Designing a nanobody against a molybdopterin synthase sulfur carrier subunit

Target, the molybdopterin synthase sulfur carrier subunit of Alkalicoccus urumqiensis: MGRWDGLDRRSTGEESISPGRTGKRGAGRMKILFFAGLKDQTGTEEVVWEKDEATVGEVREYVLSLFPHAYTVKQAMAAVNEEFVQETDTVHADDTVAFLPPVSGG

Starting nanobody: QVQLQESGGGLVQAGGSLRLSCAGSGRISDIPGMAWFRQAPGKEREFVSSILWSAGVIVYRDSVKGRFTIARDNAANAVYLQMNSLKPEDTAVYYCAAKLFGENDLYWGQGTQVTVSS

Predicted complex (target, then binder):
């Protein structure tokens, strides 16, 4: 699984096996970042979702509820904490989700 | 079927204020939120703000944060957009829009003109 471009690349070998620190549960906030054409469609660089956990697919649908015209999010690649992910992968509170639309536009 | 009607547009000097309203009728009980868009001549329609009352969330485009406020009047089935500190760049036709649960298409109002003179 590749990471989107960045100097602090991390492989899939991040070791976070310790029991989760849950002190931020219920107060945690997912950040959702928009790049390229998605930033233009939404008019903002980020939104925050106060949610304990959701699948990547659920995050995508949430974005469409907030920005009902932002149809390119359906085709955007998703990254969680700078690692590309699948629709069924889980996003937790305090994670950062980025949507990166295809670079070649129409 | 949903019908949306905008009102409250007009001409105002820079620095002034206007309040837009969007009233909904028809199958409005199936609407989870409403959004405001705007379109200046020769430009693409752009998102301004949305309120998603099903989730209790409000979003603004960055260029209007701190100046515009969206709010719902539950009793009137209406959404308002309070626009303060208006700039000439805010000149556009303002549209409200909504999407029913389970549908892909947006329902649009007919628009209300906002003109901000310098």
């Amino acid at each position: 699984m590749g990471r989107w471009d960045g100097l602090d690349r991390r492989s899939t070998g991040e070791e976070s096996i310790s029991p989760g620190r849950t002190g931020k549960r219920g107060a945690g906030r997912m950040k959702i970042l928009f790049f390229a054409g998605l930033k233009d469609q939404t008019g903002t660089e980020e939104v925050v979702w106060e949610k304990d956990e959701a699948t990547v697919g659920e995050v995508r649908e949430y974005v469409l509820s907030l920005f009902p015209h932002a149809y390119t999010v359906k085709q955007a690649m998703a990254a969680v904490n700078e690692e590309f992910v699948q629709e069924t992968d889980t996003v937790h509170a305090d994670d950062t989700v980025a949507f990166l639309p295809p670079v070649s536009g129409g | 079927q949903v019908q949306l009607q905008e009102s409250g547009g007009g001409l105002v000097q820079a620095g002034g204020s206007l309040r837009l309203s969007c009233a909904g009728s028809g199958r409005i009980s199936d609407i989870p939120g409403m959004a405001w868009f705007r379109q200046a001549p020769g430009k693409e329609r752009e998102f301004v703000s949305s309120i998603l009352w099903s989730a209790g969330v409000i979003v603004y485009r960055d260029s209007v944060k701190g100046r515009f406020t969206i709010a719902r009047d539950n009793a009137a089935n209406a959404v308002y957009l309070q626009m303060n500190s208006l700039k000439p760049e805010d000149t556009a036709v303002y549209y409200c829009a909504a999407k029913l649960f389970g549908e892909n298409d947006l329902y649009w109002g007919q628009g209300t003109q906002v003109t901000v003179s310098s």

The site centres on target residues S65 and L66, at the end of a helix, and the loop that follows them, F67, P68 and H69. A second loop, carrying G43 and T44, lies alongside. Residues are numbered sequentially along each chain, with no antibody numbering scheme. All structures here are computer predictions, and each outcome is calculated from the modelled interface rather than measured.

In the starting nanobody, CDR2 covers the end of the helix: S50 hydrogen bonds to the backbone of target L66, L52 lies against S65, V57 against L66, and V59 against L66 and F67. From the framework, F47 meets target F67 and H69, F37 meets H69, R61 rests on G43, and D62 hydrogen bonds to G43 and T44. In CDR3, L106 sits on target P68. Each round starts from the current lead, the best design up to that point. Swaps are always in the nanobody.

Round 1. The swap is L to F at position 100, in CDR3, and predicted binding is stronger. Neither side chain makes a steady contact with the target, so the contacts do not explain the gain. The aromatic ring may help settle the loop. F100 is carried forward.

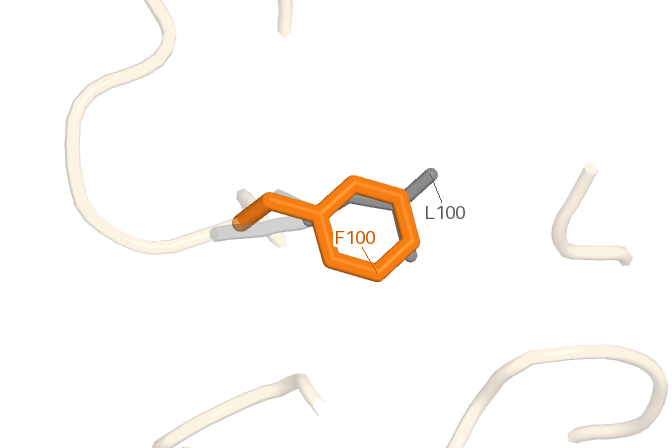
The L to F swap at position 100, with no target residue near enough to draw; close-ups show the old side chain in gray, the new one in orange and target residues in blue. Here and below, any dashes link polar atoms that lie close in one sampled model; the description keeps to bonds found in a majority of the models.

Round 2. Three swaps come together: L to I at position 52, V to N at 59 and F to G at 101. The design underperforms badly in silico, with no reliable docked arrangement. In the lead, L52 and V59 cover target S65, L66 and F67, while F101 has no lasting contact. A polar asparagine on that greasy patch is a plausible cause, though a reshaped side chain at 52 or a looser CDR3 could also contribute.

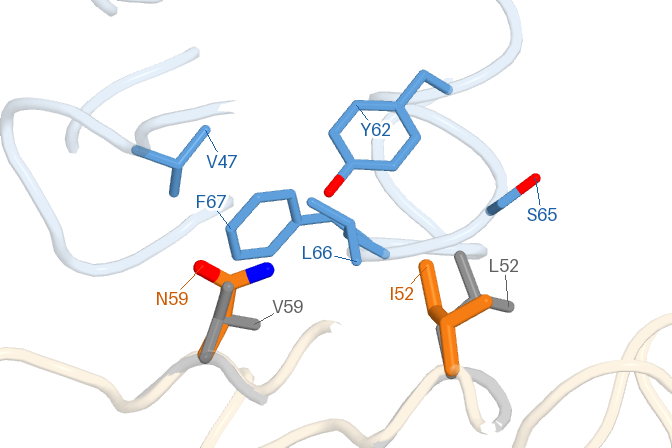
The swaps at positions 52 and 59, laid on the lead's pose near target Y62, S65, L66 and F67.

Round 3. S to L at position 50, N to D at 104 and L to W at 106 are strongly disfavored by the calculation. The model cannot place the nanobody with confidence. Leucine has no hydroxyl to replace the bond from S50 to the target L66 backbone, and tryptophan may be too large for the place L106 fills against P68. N104 only grazes target K74 in the lead. The three effects cannot be separated.

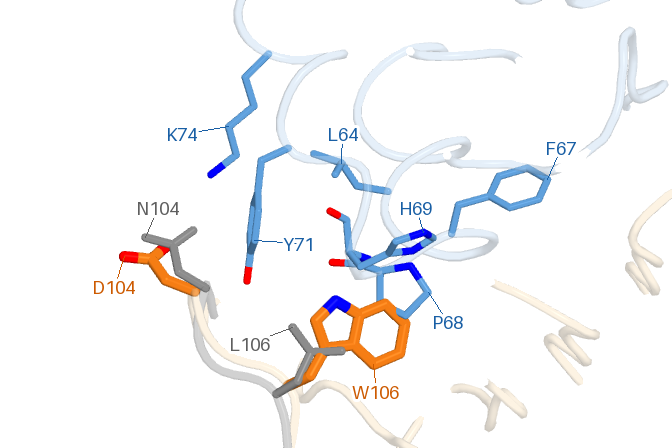
The swaps at positions 104 and 106, laid on the lead's pose near target P68, H69, Y71 and K74.

Round 4. With S to N at position 50, F to I at 101 and L to F at 106, predicted binding is far weaker. No dependable pose emerges. Asparagine can hydrogen bond, but its longer side chain may not meet the target L66 backbone as serine does. A rigid ring at 106 may also fit poorly against target P68.

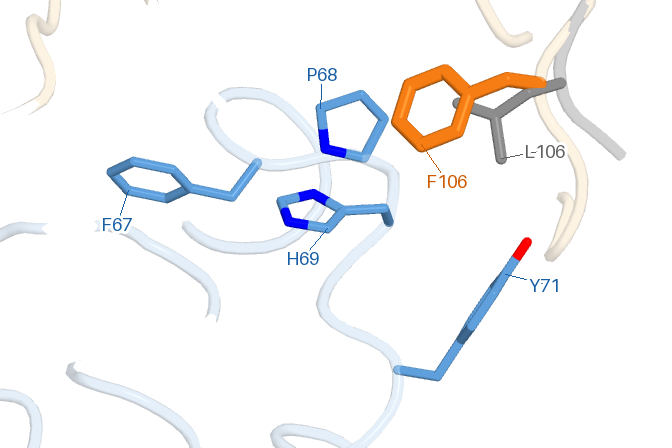
The L to F swap at position 106, laid on the lead's pose near target F67, P68, H69 and Y71.

Round 5. The swaps are S to K at position 50 and V to T at 59, both in CDR2. Their predicted effect is strongly negative, and the docking becomes uncertain. Both positions face target L66. Lysine brings a long, charged chain to where a small serine fits, while threonine keeps valine's shape but puts a hydroxyl against L66 and F67. Either could be responsible.

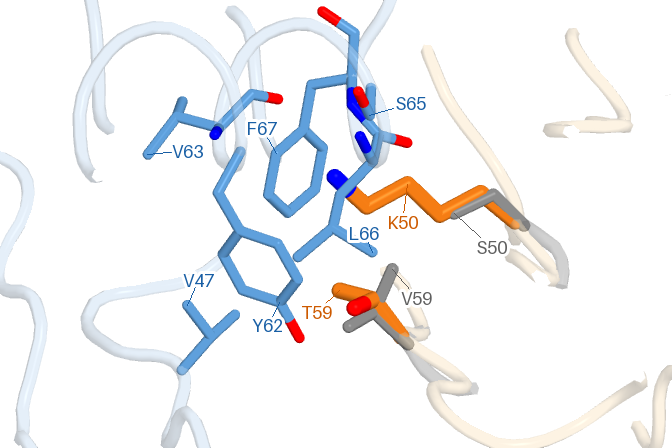
The swaps at positions 50 and 59, laid on the lead's pose near target S65, L66 and F67.

Round 6. L to N at position 52, V to I at 59 and L to P at 106 make the modelled interface deteriorate sharply. The complex has no trustworthy pose. Isoleucine is a mild change, but asparagine removes a nonpolar cover from target S65 and L66, and proline constrains the CDR3 backbone where leucine meets target P68. This says little about isoleucine on its own.

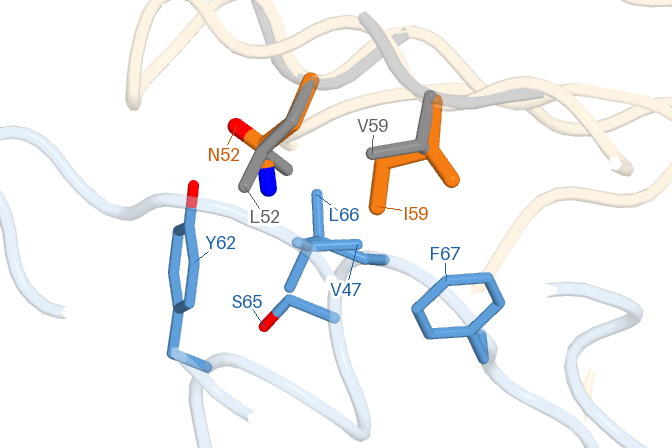
The swaps at positions 52 and 59, laid on the lead's pose near target Y62, S65, L66 and F67.

Round 7. Pairing L to V at position 52 with V to Y at 59 gives much weaker predicted binding. The prediction settles on no clear binding mode. One side chain over target L66 shrinks while the other grows considerably, which suggests that this patch needs a particular shape as well as hydrophobic character.

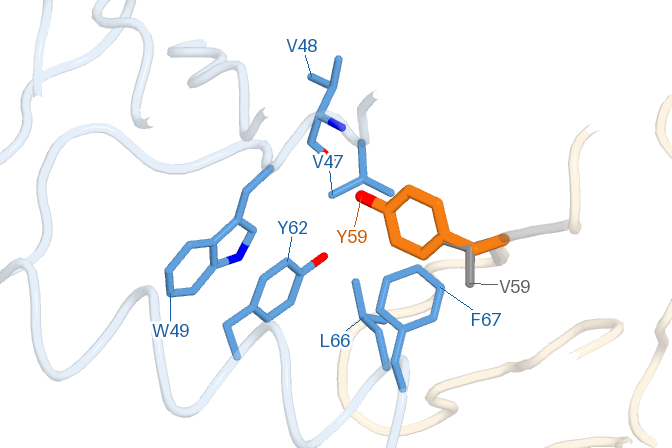
The V to Y swap at position 59, laid on the lead's pose near target V47, W49, L66 and F67.

Round 8. F to E at position 101 and L to F at 106 are heavily disfavored by the calculation, leaving no credible pose. As in round 4, phenylalanine replaces the leucine on target P68, but both rounds also remove the ring at 101. Although F101 makes no steady contact, it could support the shape of CDR3, so the blame remains shared.

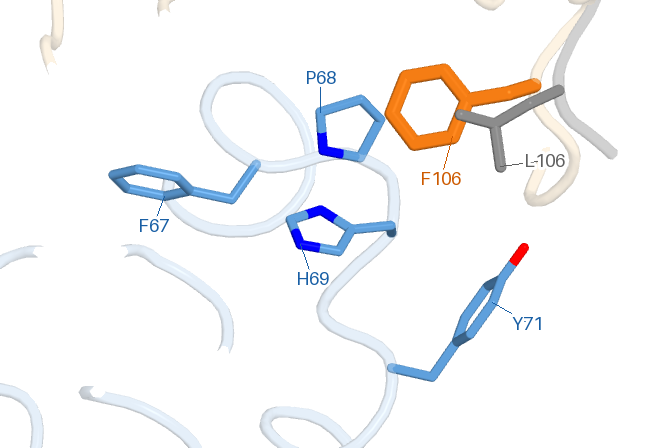
The L to F swap at position 106, laid on the lead's pose near target F67, P68, H69 and Y71.

Round 9. The design with V to D at position 59, K to R at 99 and F to S at 101 underperforms by a wide margin in silico. Its placement on the target is unresolved. Burying an aspartate against target L66 and F67 is likely to be costly. Arginine is a conservative replacement for K99, which lies on target P68, while serine again removes the ring at 101.

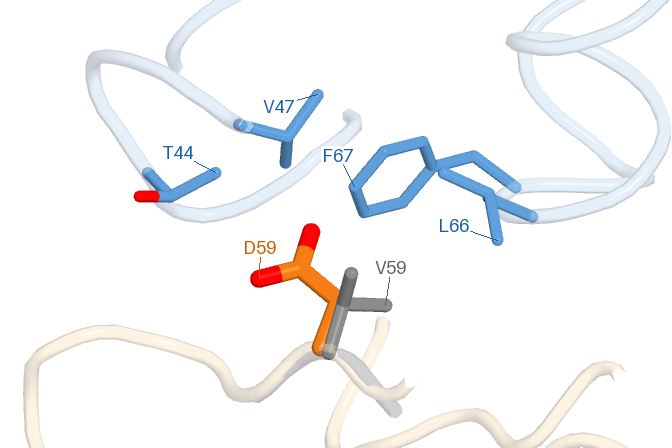
The V to D swap at position 59, laid on the lead's pose near target T44, V47, L66 and F67.

Round 10. The swaps are A to K at position 55 and K to R at 99, and the modelled interface improves. R99 keeps the packing on target P68 and adds a hydrogen bond to its backbone, a task suited to arginine's broad, donor-rich tip. Position 55 makes no steady contact before or after. The pose shifts, and nanobody V57 leaves target L66. The new bond is the likeliest source of the gain, though it is not tested alone. Both swaps join the lead.

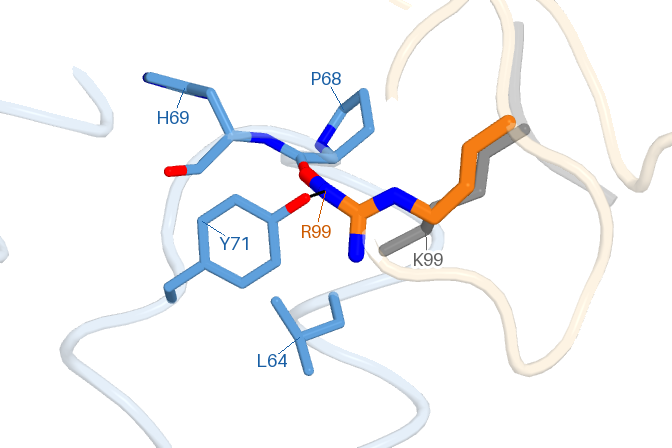
The K to R swap at position 99, with target L64, P68, H69 and Y71.

Round 11. For R to S at position 99 with L to I at 106, the predicted effect is severely negative. No convincing complex forms in the model. Serine is probably too short to reproduce arginine's bond and packing at target P68. Isoleucine branches closer to the backbone than L106, which now covers both P68 and H69, so both swaps may disturb the hold on this loop.

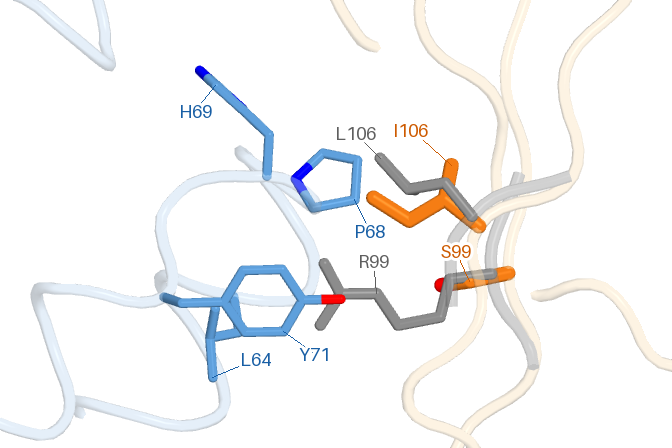
The swaps at positions 99 and 106, laid on the lead's pose near target P68, H69 and Y71.

Round 12. A single swap, G to V at position 33 in CDR1, makes predicted binding weaker. Glycine has no steady contact, whereas valine presses on target S65 and P68, and the pose moves. In this lead, the added bulk may push the nanobody out of a better fit, despite the new contacts.

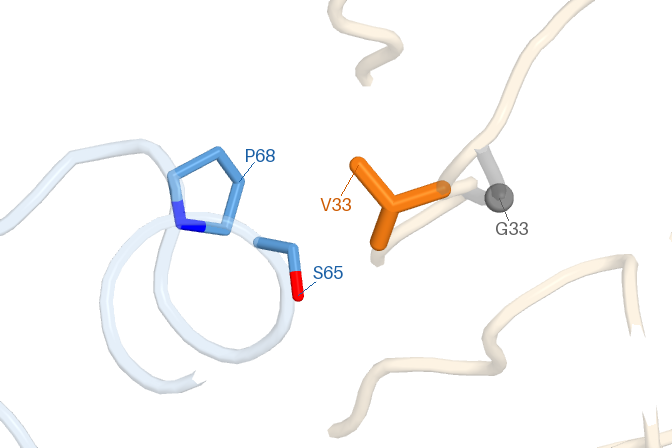
The G to V swap at position 33, with target S65 and P68.

Round 13. A to L at position 35 and N to Q at 104 are disfavored by the calculation. L35 touches target P68, as alanine does, while Q104 still brushes K74 but loses a faint contact with Y71. The pose shifts and nanobody S50 loses its hydrogen bond to target L66. The larger residue at 35 may be wedging the surfaces apart.

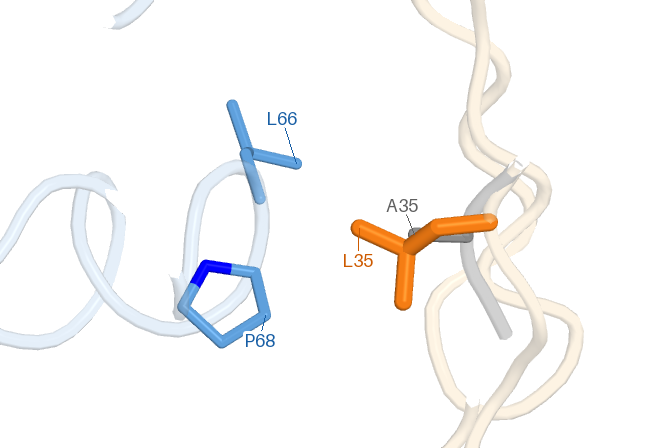
The A to L swap at position 35, with target L66 and P68.

Round 14. With I to K at position 58 in CDR2, the design outperforms the current lead in silico. Neither residue holds a steady contact with the target, but the pose shifts. The benefit may be indirect, since this position lies next to V59, and the contacts offer no firmer explanation. K58 is kept.

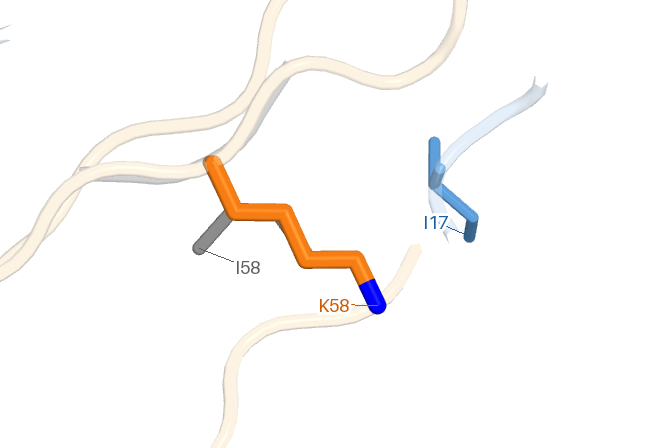
The I to K swap at position 58, with target I17.

Round 15. S to R at position 54 leaves predicted binding essentially unchanged. This CDR2 position has no lasting contact with either side chain, so the added charge appears to find no partner. The lead keeps serine.

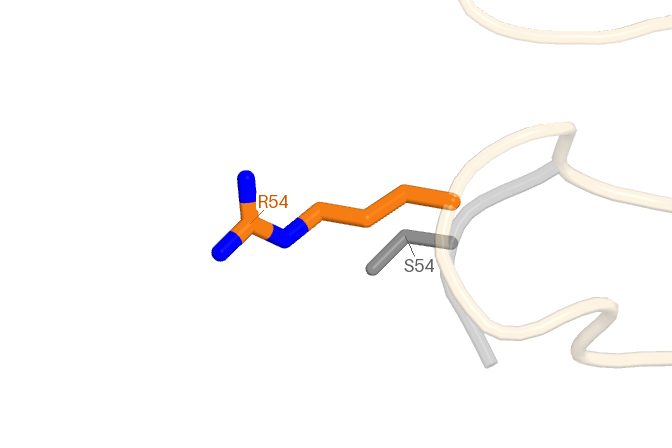
The S to R swap at position 54, with no target residue near enough to draw.

Round 16. The swaps are D to S at position 30, P to K at 32 and S to R at 54, and the modelled interface deteriorates. P32 packs against target S65, which lysine only skims. Nanobody F37 also loses contact with target P68, and N104 stops packing on Y71. Positions 30 and 54 stay clear of the target. Since R54 alone is neutral, the two CDR1 swaps are the likelier cause.

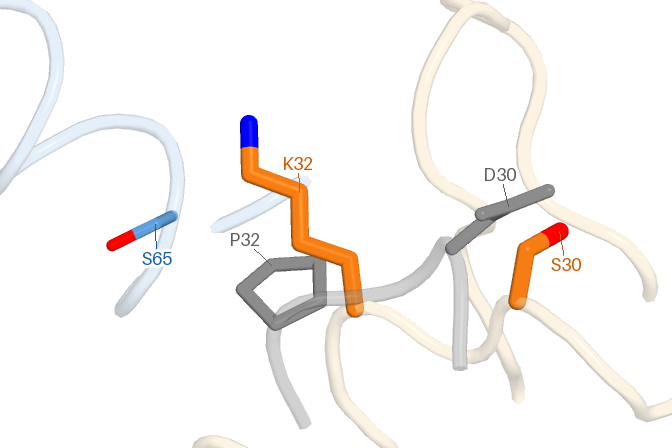
The swaps at positions 30 and 32, with target S65.

Round 17. S to R at position 54 with N to D at 104 has no clear predicted effect. D104 retains the backbone hydrogen bond and packing that N104 makes with target Y71 in the current lead, and adds a salt bridge to K74. R54 again makes no steady contact. The salt bridge may gain little because both charges interact well with water. Neither swap is kept.

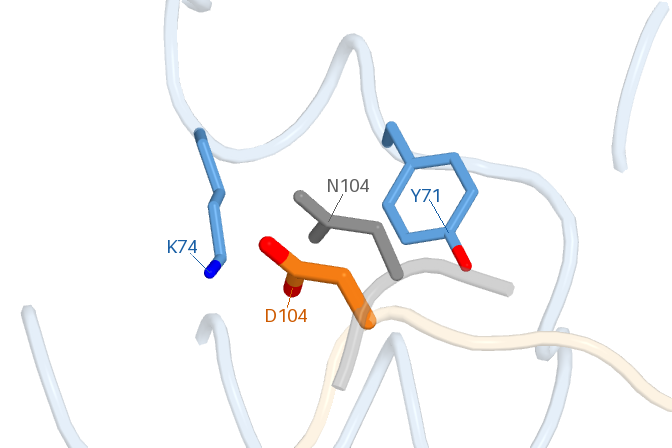
The N to D swap at position 104, with target Y71 and K74.

Round 18. P to K at position 32, G to V at 33 and F to Y at 101 are together favored by the calculation. K32 barely reaches target S65, V33 settles on P68, and Y101, like F101, makes no steady contact. Nanobody A35 and F37 lose their packing on P68, as does N104 on Y71. V33 loses on its own in round 12, and K32 belongs to a losing set in round 16. Removing the proline may let valine meet P68 without crowding S65, but Y101 or the K58 acquired since round 12 could also matter. All three swaps are carried forward.

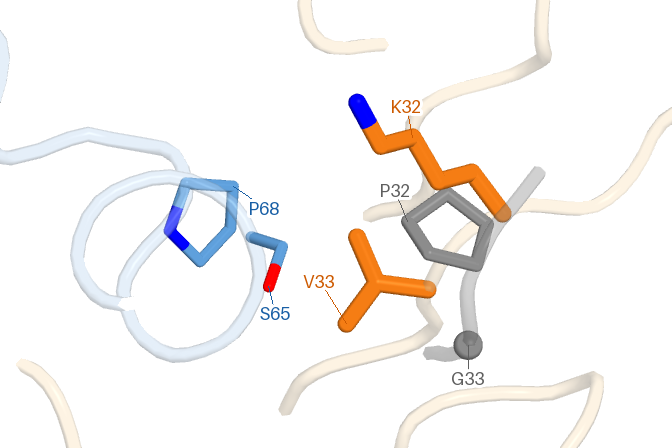
The swaps at positions 32 and 33, with target S65 and P68.

Round 19. L to E at position 106 makes predicted binding far weaker. Leucine lies snugly on target P68 and H69, while glutamate hardly touches them, and nanobody R99 loses a hydrogen bond to target Y71. Elsewhere, L52 gains contact with target Y62, and nanobody D62 bonds to the backbone of target E45 but comes close to its negative charge. This isolated swap suggests that the P68 and H69 rings need a nonpolar partner at 106. The lead keeps leucine.

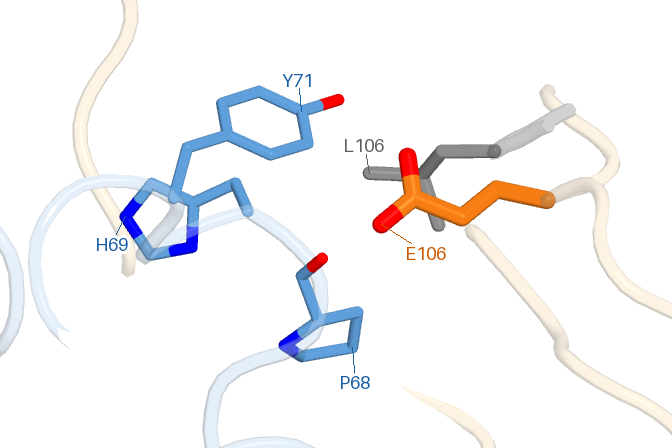
The L to E swap at position 106, with target P68, H69 and Y71.

The best design overall is the lead from round 18, which carries K32, V33, K55, K58, R99, F100 and Y101. Its interface is modelled with confidence, and its predicted binding is far stronger than that of the starting nanobody.

Final nanobody: QVQLQESGGGLVQAGGSLRLSCAGSGRISDIKVMAWFRQAPGKEREFVSSILWSKGVKVYRDSVKGRFTIARDNAANAVYLQMNSLKPEDTAVYYCAARFYGENDLYWGQGTQVTVSS

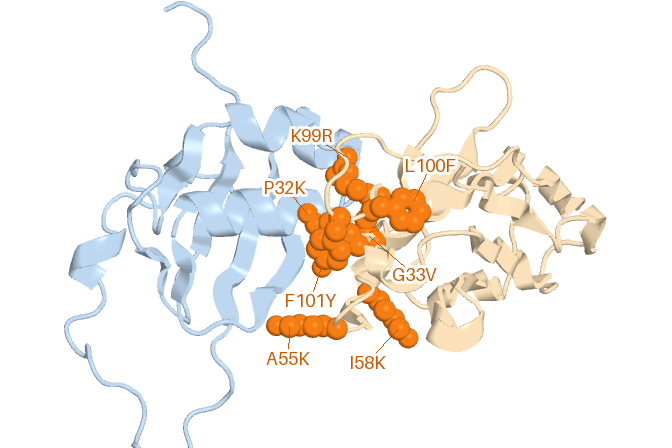
The final complex, with the target in pale blue, the nanobody in pale orange and the side chains that differ from the start as orange spheres.

The predictions favor a close, largely nonpolar fit around target S65 to H69, secured by hydrogen bonds to the target backbone. On the L66 and F67 side, they favor a small hydrogen bond donor at nanobody position 50, leucine at 52 and valine at 59. Every design that alters these fares much worse, though always with several swaps at once. Around P68 and H69, they favor leucine at 106 and arginine at 99, which reaches both the P68 backbone and Y71. The backbone of position 104 also bonds to Y71, with either asparagine or aspartate. Framework F37 and F47 supply aromatic packing on H69, and R61 and D62 hold the G43 and T44 loop, though none of these four is varied.

The calculations argue against a negative charge at 106 and, less directly, against bulky residues at 35, 50, 59 and 106 or polar ones over L66 and F67. Valine at 33 is favored only in combination, and a salt bridge to target K74 brings no clear gain. Positions without steady contacts still deserve attention, since lysine at 58 and phenylalanine at 100 each strengthen predicted binding on their own.